Researcher: A phenylalanine in a loop is the only aromatic residue at this largely helical site. The target is a bacterial polymerase nucleotidyl transferase domain-containing protein, and its partner is a 69-residue minibinder.

Target sequence: MAKARQEIKRIIKRYAIELEKLGIITKKIMIYGSYAKGHPREGSDIDLLVISEDFKGRNLRERLEILGLAAGRVFEPIEARGYTEEEIIDKERGSFLDEIVTNGIAVSL

Starting binder: SELEEEIVDILRNLAENRPEAAKYFFMYVVRRLIPYYPDDTVDEIIEIRRKYLPPETAEELVRIIRRRR

Modeller: Every structure and binding effect here is predicted by computation, with nothing measured in a laboratory.

Researcher: The first round is L14F, in the binder's first helix, where Leu14 rests against target Phe75. Is the binder predicted to stick better?

Modeller: Yes, predicted binding improves, and this becomes the running best. Phe14 only grazes target Gly72, while binder Glu4 no longer sits near the like-charged target Glu65. Less repulsion may help, but the ring's own contacts explain little.

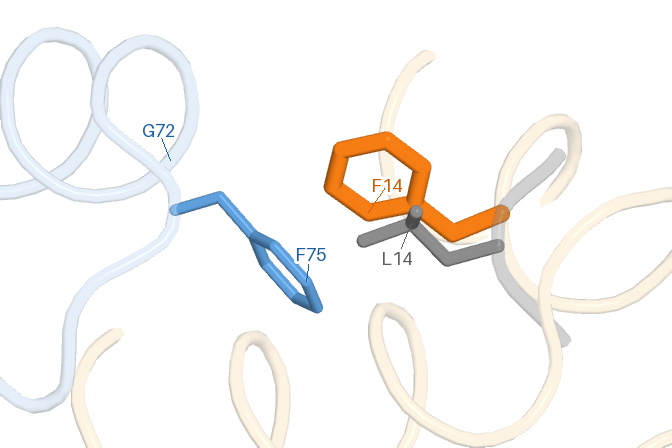
L14F beside target Gly72 and Phe75, with the old side chain gray, the new one orange and target residues blue. Throughout, dashed lines are the polar contacts of just the one model drawn; a bond that most other predictions lack is treated as absent in the text.

Researcher: Next come I7L, A21R and L33F. Binder Ile7 touches target Glu65 and Leu69; on the second helix, Ala21 has no steady contact and Leu33 meets target Leu64 and Glu65. Is modelled binding better or worse?

Modeller: Much worse, with no reliable pose predicted. A ring at position 33 might crowd the target helix, though any of the three could be responsible.

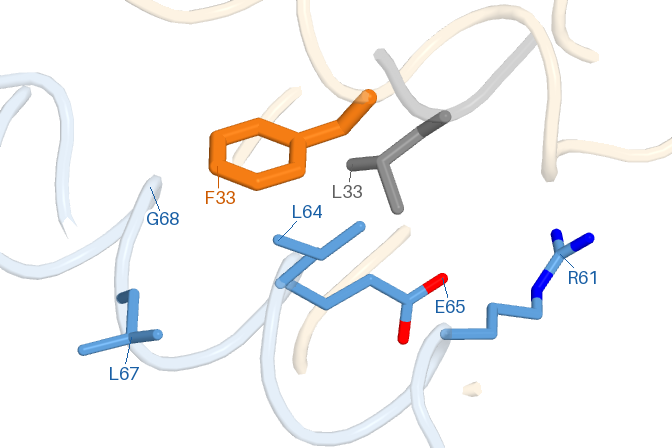
L33F near target Leu64, Glu65 and Gly68.

Researcher: Y24F and V29K alter the second helix, where Tyr24 contacts target Pro77 and Val29 covers target Gly68. Do they strengthen, weaken or preserve binding, by your estimate?

Modeller: They weaken it greatly, by this prediction, and the binder's placement becomes uncertain. Losing the hydroxyl could matter, as could putting a charged lysine over glycine, which offers no countercharge.

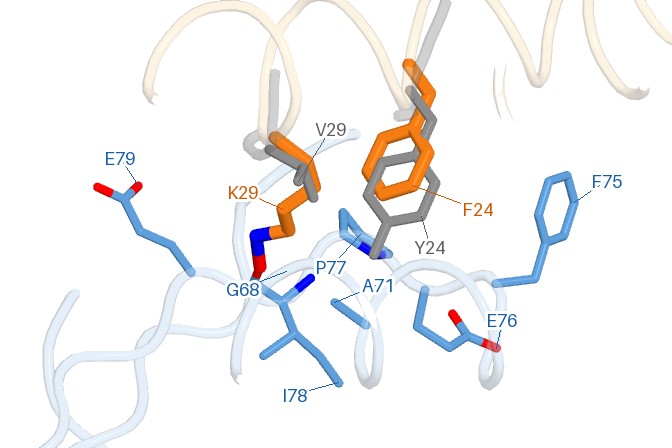
Y24F and V29K with target Gly68, Glu76 and Pro77.

Researcher: Take E4R, R18L and L33F. Binder Glu4 now forms a salt bridge with target Arg61, loop residue Arg18 leans on target Phe75, and Leu33 meets target Leu64 and Glu65. Is predicted binding diminished?

Modeller: Yes, sharply, and no dependable pose emerges. Arg4 would face another positive charge, a plausible penalty. L33F also recurs, though again in company.

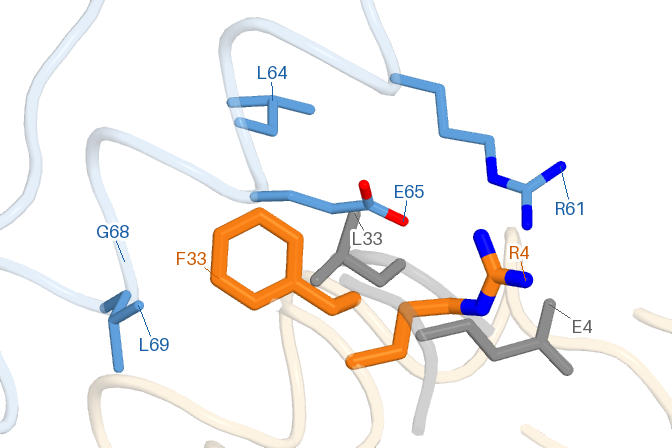
L33F and E4R around target Arg61, Leu64 and Glu65.

Researcher: Now E4D, Y24F, R32K and Y36H. Glu4 and second-helix Tyr36 contact target Arg61, and Tyr24 touches target Pro77. Binder Arg32 lies against target Leu64 and hydrogen-bonds to the backbone of target Ala80. Should this variant stick better?

Modeller: No, predicted binding is far worse, without a convincing pose. Aspartate, lysine and histidine might fall short of the old partners, but their effects cannot be separated from the lost hydroxyl.

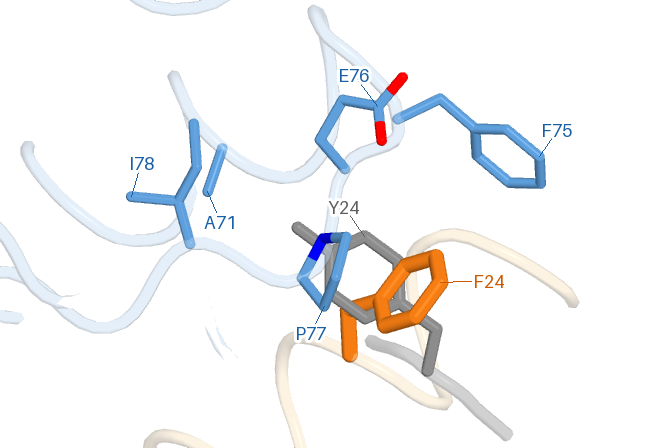
Y24F beside target Phe75, Glu76 and Pro77.

Researcher: F25Q alone replaces the second-helix ring lying over target Gly72. Is it expected to bind better or worse than the running best?

Modeller: Worse; computed binding drops and the pose becomes uncertain. Glycine leaves the helix backbone exposed, and a flat ring probably covers it better than flexible, polar glutamine.

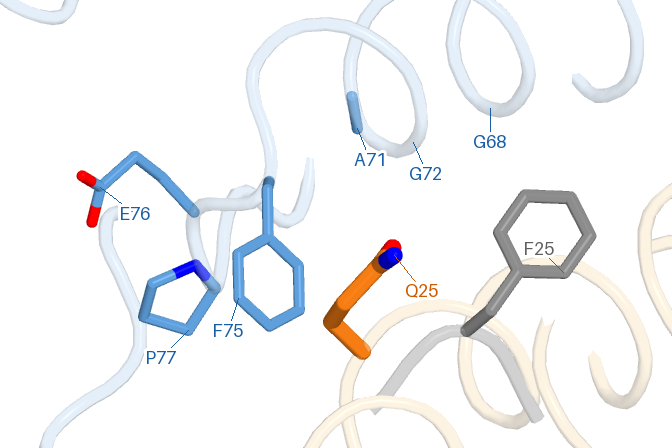
F25Q overlaid on the earlier pose, near target Ala71, Gly72 and Phe75.

Researcher: L33D changes the leucine nestled against target Leu64 and Glu65. Does that strengthen, weaken or preserve modelled binding?

Modeller: It weakens it severely, by this estimate, leaving no trustworthy placement. Aspartate likely sacrifices nonpolar contact while bringing a negative charge next to the target's glutamate.

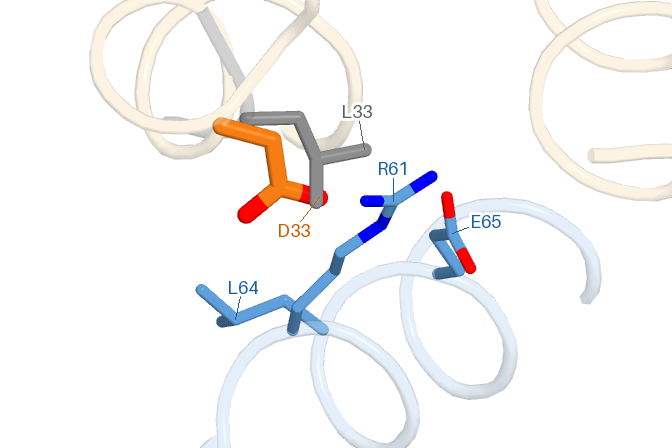
L33D overlaid on the earlier pose, with target Arg61, Leu64 and Glu65.

Researcher: E4Q, V8I, D9S and I10L all fall in the first helix. Glu4 pairs with target Arg61, Val8 and Asp9 lack steady contacts, and Ile10 brushes target Leu69. Is predicted binding diminished?

Modeller: No, it is enhanced in the prediction, and all four join the running best. Gln4 hydrogen-bonds to target Arg61, Leu10 settles onto target Gly72, and binder Ile8 and Ser9 still lack steady partners. Leucine's shape may cover the glycine better, though its contribution is not isolated.

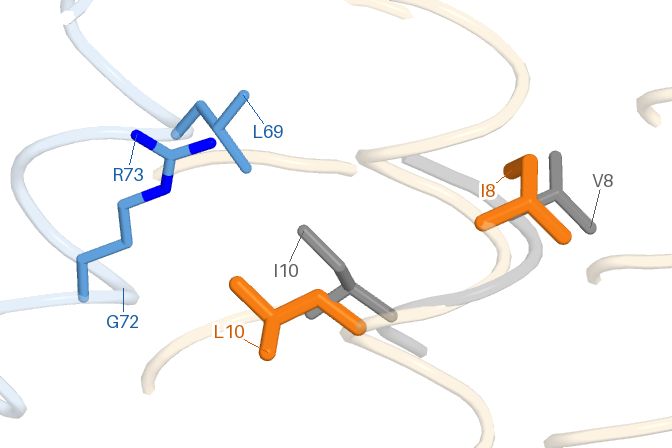
I10L and V8I with target Leu69, Gly72 and Arg73.

Researcher: Consider E6I, N13Y, A21E and Y36L. First-helix Glu6 touches target Leu69 and forms a salt bridge with target Arg73, while Asn13 has no steady partner. Ala21 meets target Phe75, and Tyr36 contacts target Leu60 and Arg61, with a backbone hydrogen bond to the latter. Is a better grip expected?

Modeller: No, computed binding is far worse, and the pose changes. Ile6 lands on target Leu60, Arg61 and Leu64. Tyr13 skims target Arg61, Glu21 skims target Leu69 and Arg73, and binder Leu36 has no steady contact. The new arrangement seems a poor substitute, but its cause is unclear.

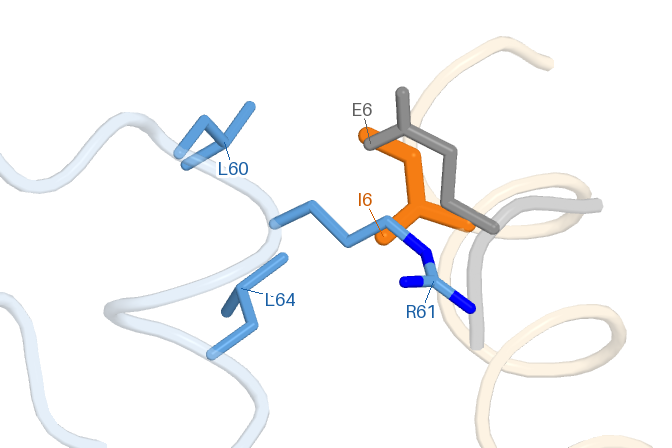
E6I with the old binder overlaid, beside target Leu60, Arg61 and Leu64.

Researcher: S1H changes the binder's first residue, which only brushes target Arg61 and Glu65. Better or worse in the model?

Modeller: Neither; predicted binding is about the same, so Ser1 stays. Histidine makes the same glancing contacts, suggesting that this tip contributes little.

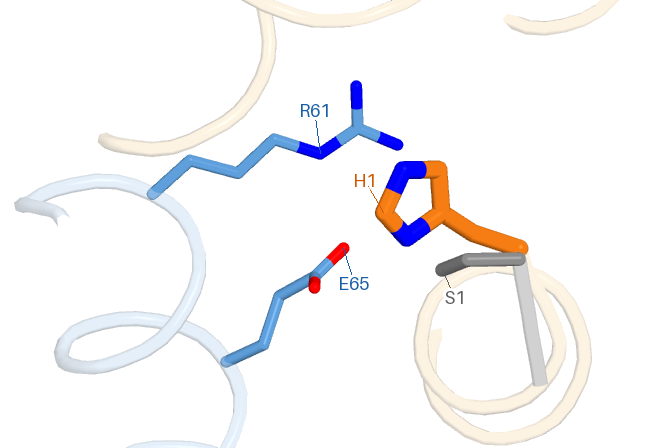
S1H near target Arg61 and Glu65.

Researcher: Next are L3N, F14T, L33K and Y37N. First-helix Leu3 touches target Glu65, Phe14 now covers target Gly72 and Phe75, and Leu33 meets target Leu64 and Glu65. Binder Tyr37, in a loop, lies against target Arg61 and Glu65, hydrogen-bonding to the glutamate. Is modelled binding strengthened, weakened or preserved?

Modeller: Greatly weakened, by this estimate, with no reliable pose. Replacing four packing side chains with polar or charged ones probably strips away too much nonpolar surface.

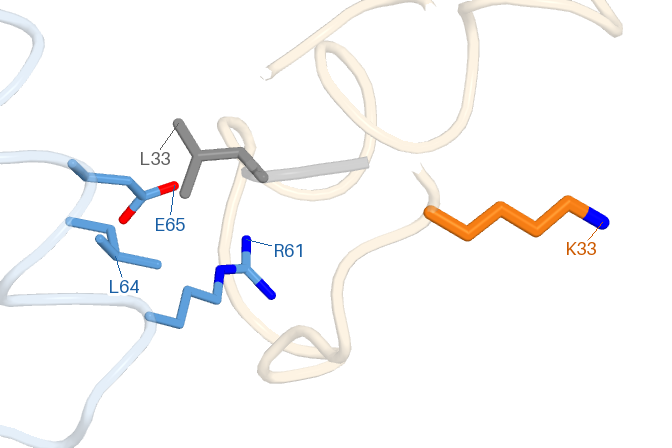
L33K overlaid on the earlier pose, near target Arg61, Leu64 and Glu65.

Researcher: E6M and Y36L replace the glutamate contacting target Leu69 and Arg73, and the tyrosine on target Leu60 and Arg61. Is computed binding diminished?

Modeller: No, the prediction improves, and both carry forward. Met6 keeps target Leu69 without the salt bridge, and Leu36 keeps target Leu60 and Arg61. Binder Leu3 gains target Glu62, while Gln4 loses its hydrogen bond to target Arg61. Nonpolar packing may outweigh the lost polar bonds. Y36L also appeared in the ninth round, so a losing combination need not condemn each mutation.

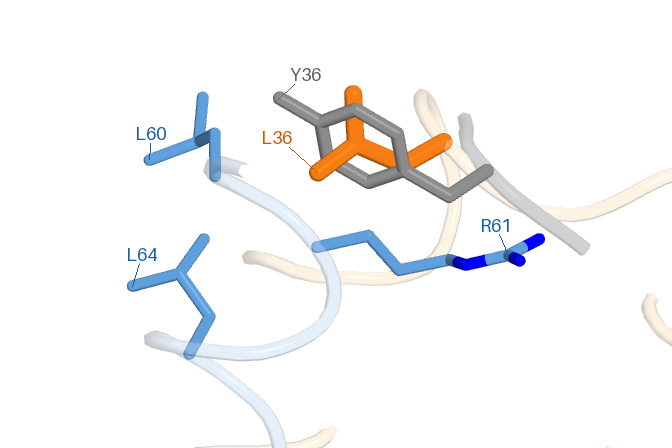
Y36L beside target Leu60, Arg61 and Leu64.

Researcher: What about I7V, A21E and R49F? Ile7 touches target Glu65 and Leu69, Ala21 touches target Phe75, and Arg49, in the binder's third helix, has no steady contact. Should the binder stick better?

Modeller: Yes, modelled binding improves, making this the running best. Val7 and Glu21 keep those partners, and Phe49 gains none. Binder Ala22 picks up target Phe75. Binder Tyr28 leaves target Asp45 and Pro77, hydrogen-bonds to the backbone of target Leu64, and takes over target Gly68 from binder Val29. The gain may come from this repacking, with no single mutation earning the credit.

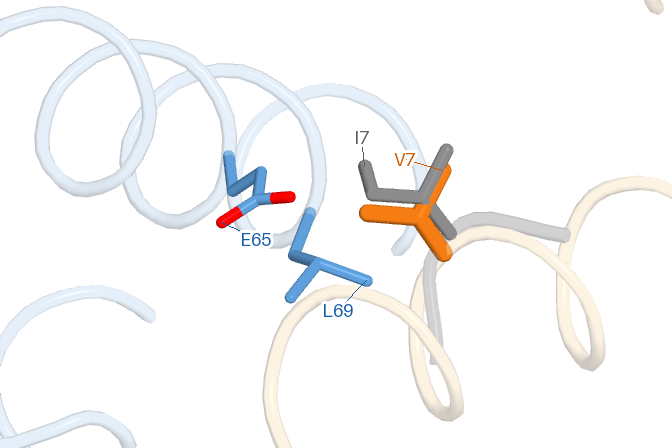
I7V against target Glu65 and Leu69.

Researcher: F14L, F25Y and Y37L change three rings. Phe14 covers target Gly72 and Phe75, Phe25 shares that glycine, and Tyr37 holds target Arg61 and Glu65. Is predicted binding better or worse?

Modeller: Far worse, and the model finds no convincing placement. Both leucines remove aromatic surface, Leu37 cannot make the side-chain hydrogen bond, and Tyr25 might bury a hydroxyl. Any could contribute.

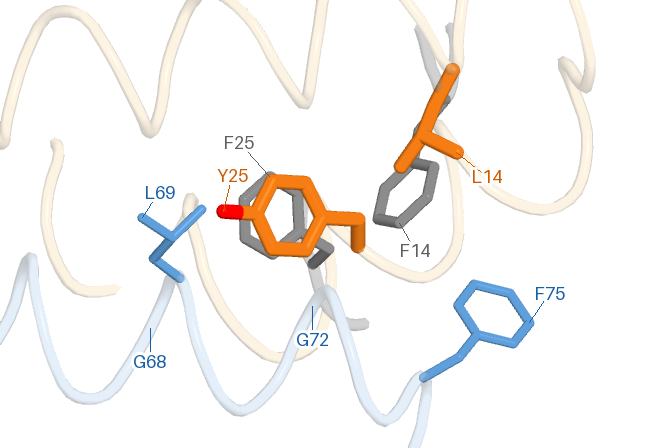
F25Y and F14L around target Gly68, Gly72 and Phe75.

Researcher: V7K and Y37R replace the valine on target Glu65 and Leu69 and the tyrosine on target Arg61 and Glu65. Do they strengthen, weaken or preserve computed binding?

Modeller: They weaken it heavily, by this estimate. In a different pose, Lys7 touches target Leu64 and forms a salt bridge with target Glu79, while binder Arg37 has no steady partner. The new charge pair apparently cannot repay the disrupted packing.

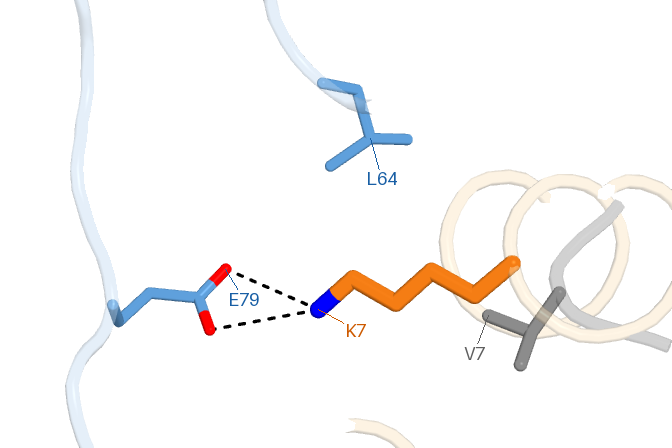
V7K with the old binder overlaid, near target Leu64 and Glu79.

Researcher: Now M6D, L36Y and Y37L. Met6 rests on target Leu69, Leu36 on target Leu60 and Arg61, and Tyr37 on target Arg61 and Glu65. Is expected binding diminished?

Modeller: Yes, drastically, with no dependable pose predicted. Earlier designs accommodated Tyr36, so the likelier causes are aspartate facing a leucine and the loss of Tyr37.

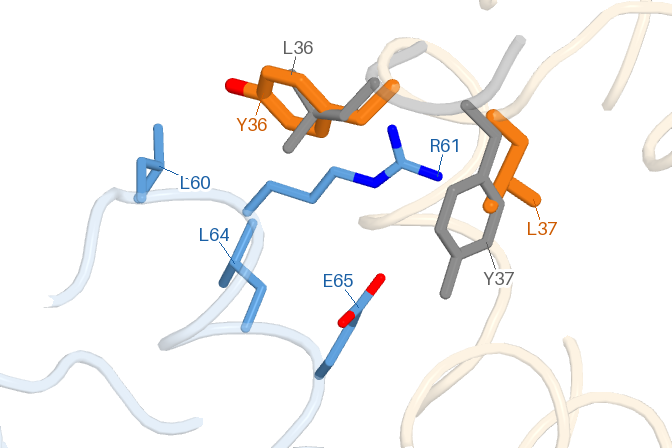
L36Y and Y37L with target Leu60, Arg61 and Glu65.

Researcher: E21L swaps the glutamate touching target Phe75. Is the binder predicted to stick better?

Modeller: No, predicted binding gets worse. Leu21 still touches target Phe75, but binder Phe14 and Arg18 lose that ring, and Phe14 also leaves target Gly72. Binder Tyr28 returns to target Asp45 and Pro77, and Val29 to target Gly68. Unlike alanine or glutamate, branched leucine may displace its neighbours.

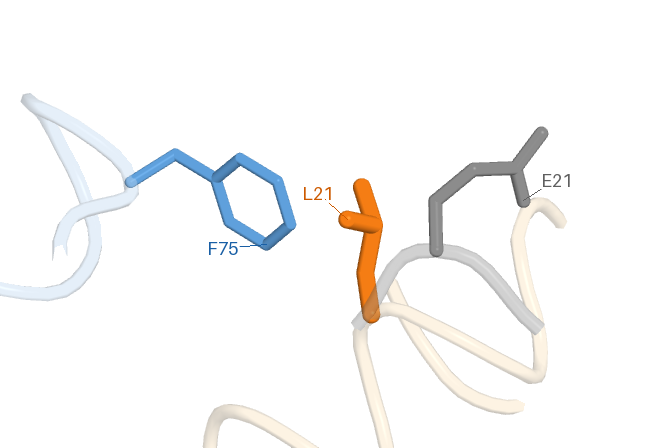
E21L with the old binder overlaid, beside target Phe75.

Researcher: M6F replaces the methionine lying on target Leu69. Does it bind better or worse than the running best, in the model?

Modeller: Much worse; computed binding falls steeply. Phe6 scarcely reaches target Leu69, suggesting that a rigid ring fits poorly where flexible methionine and glutamate both made contact.

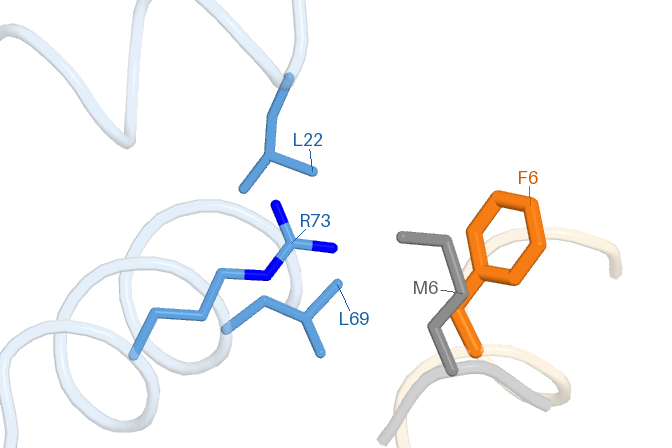
M6F near target Leu22, Leu69 and Arg73.

Researcher: Which design is best overall?

Modeller: The one from the thirteenth round, predicted to bind far better than the start, with a confidently modelled interface. It carries E4Q, E6M, I7V, V8I, D9S, I10L, L14F, A21E, Y36L and R49F.

Final binder: SELQEMVISLLRNFAENRPEEAKYFFMYVVRRLIPLYPDDTVDEIIEIFRKYLPPETAEELVRIIRRRR

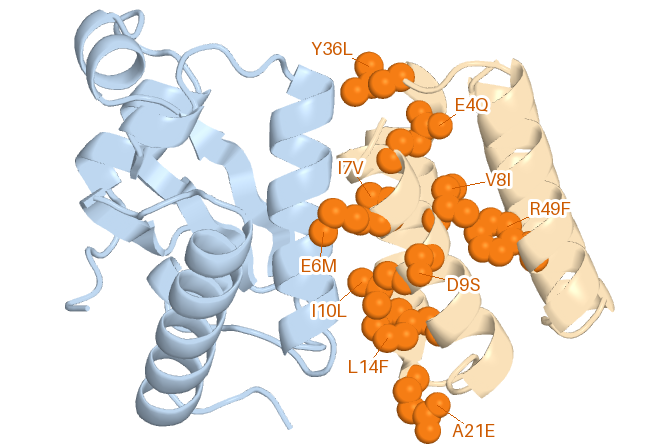
The final complex, with the target pale blue, the binder pale orange and side chains that differ from the start as orange spheres.

Researcher: What does this target want from a binder?

Modeller: The predictions favor close nonpolar cover along its helix. Binder Leu3, Met6, Val7 and Leu10 line the stretch around target Glu65 and Leu69, while binder Leu33 and Leu36 cover target Leu64 and Leu60. Rings at binder positions 14, 25 and 28 lie over the target's glycines, and binder Phe14, Arg18, Glu21, Ala22 and Tyr24 surround target Phe75.

Polar contacts complete the fit. Binder Tyr37 hydrogen-bonds to target Glu65, and Tyr24 to the backbone of target Glu76, while binder Arg31 and Arg32 pair with target Glu79. Keeping both tyrosines looks favorable, although neither is changed alone.

The clearest things to avoid, judging from the predictions for single mutations, are aspartate at binder position 33, phenylalanine at 6 and, less severely, glutamine at 25 and leucine at 21.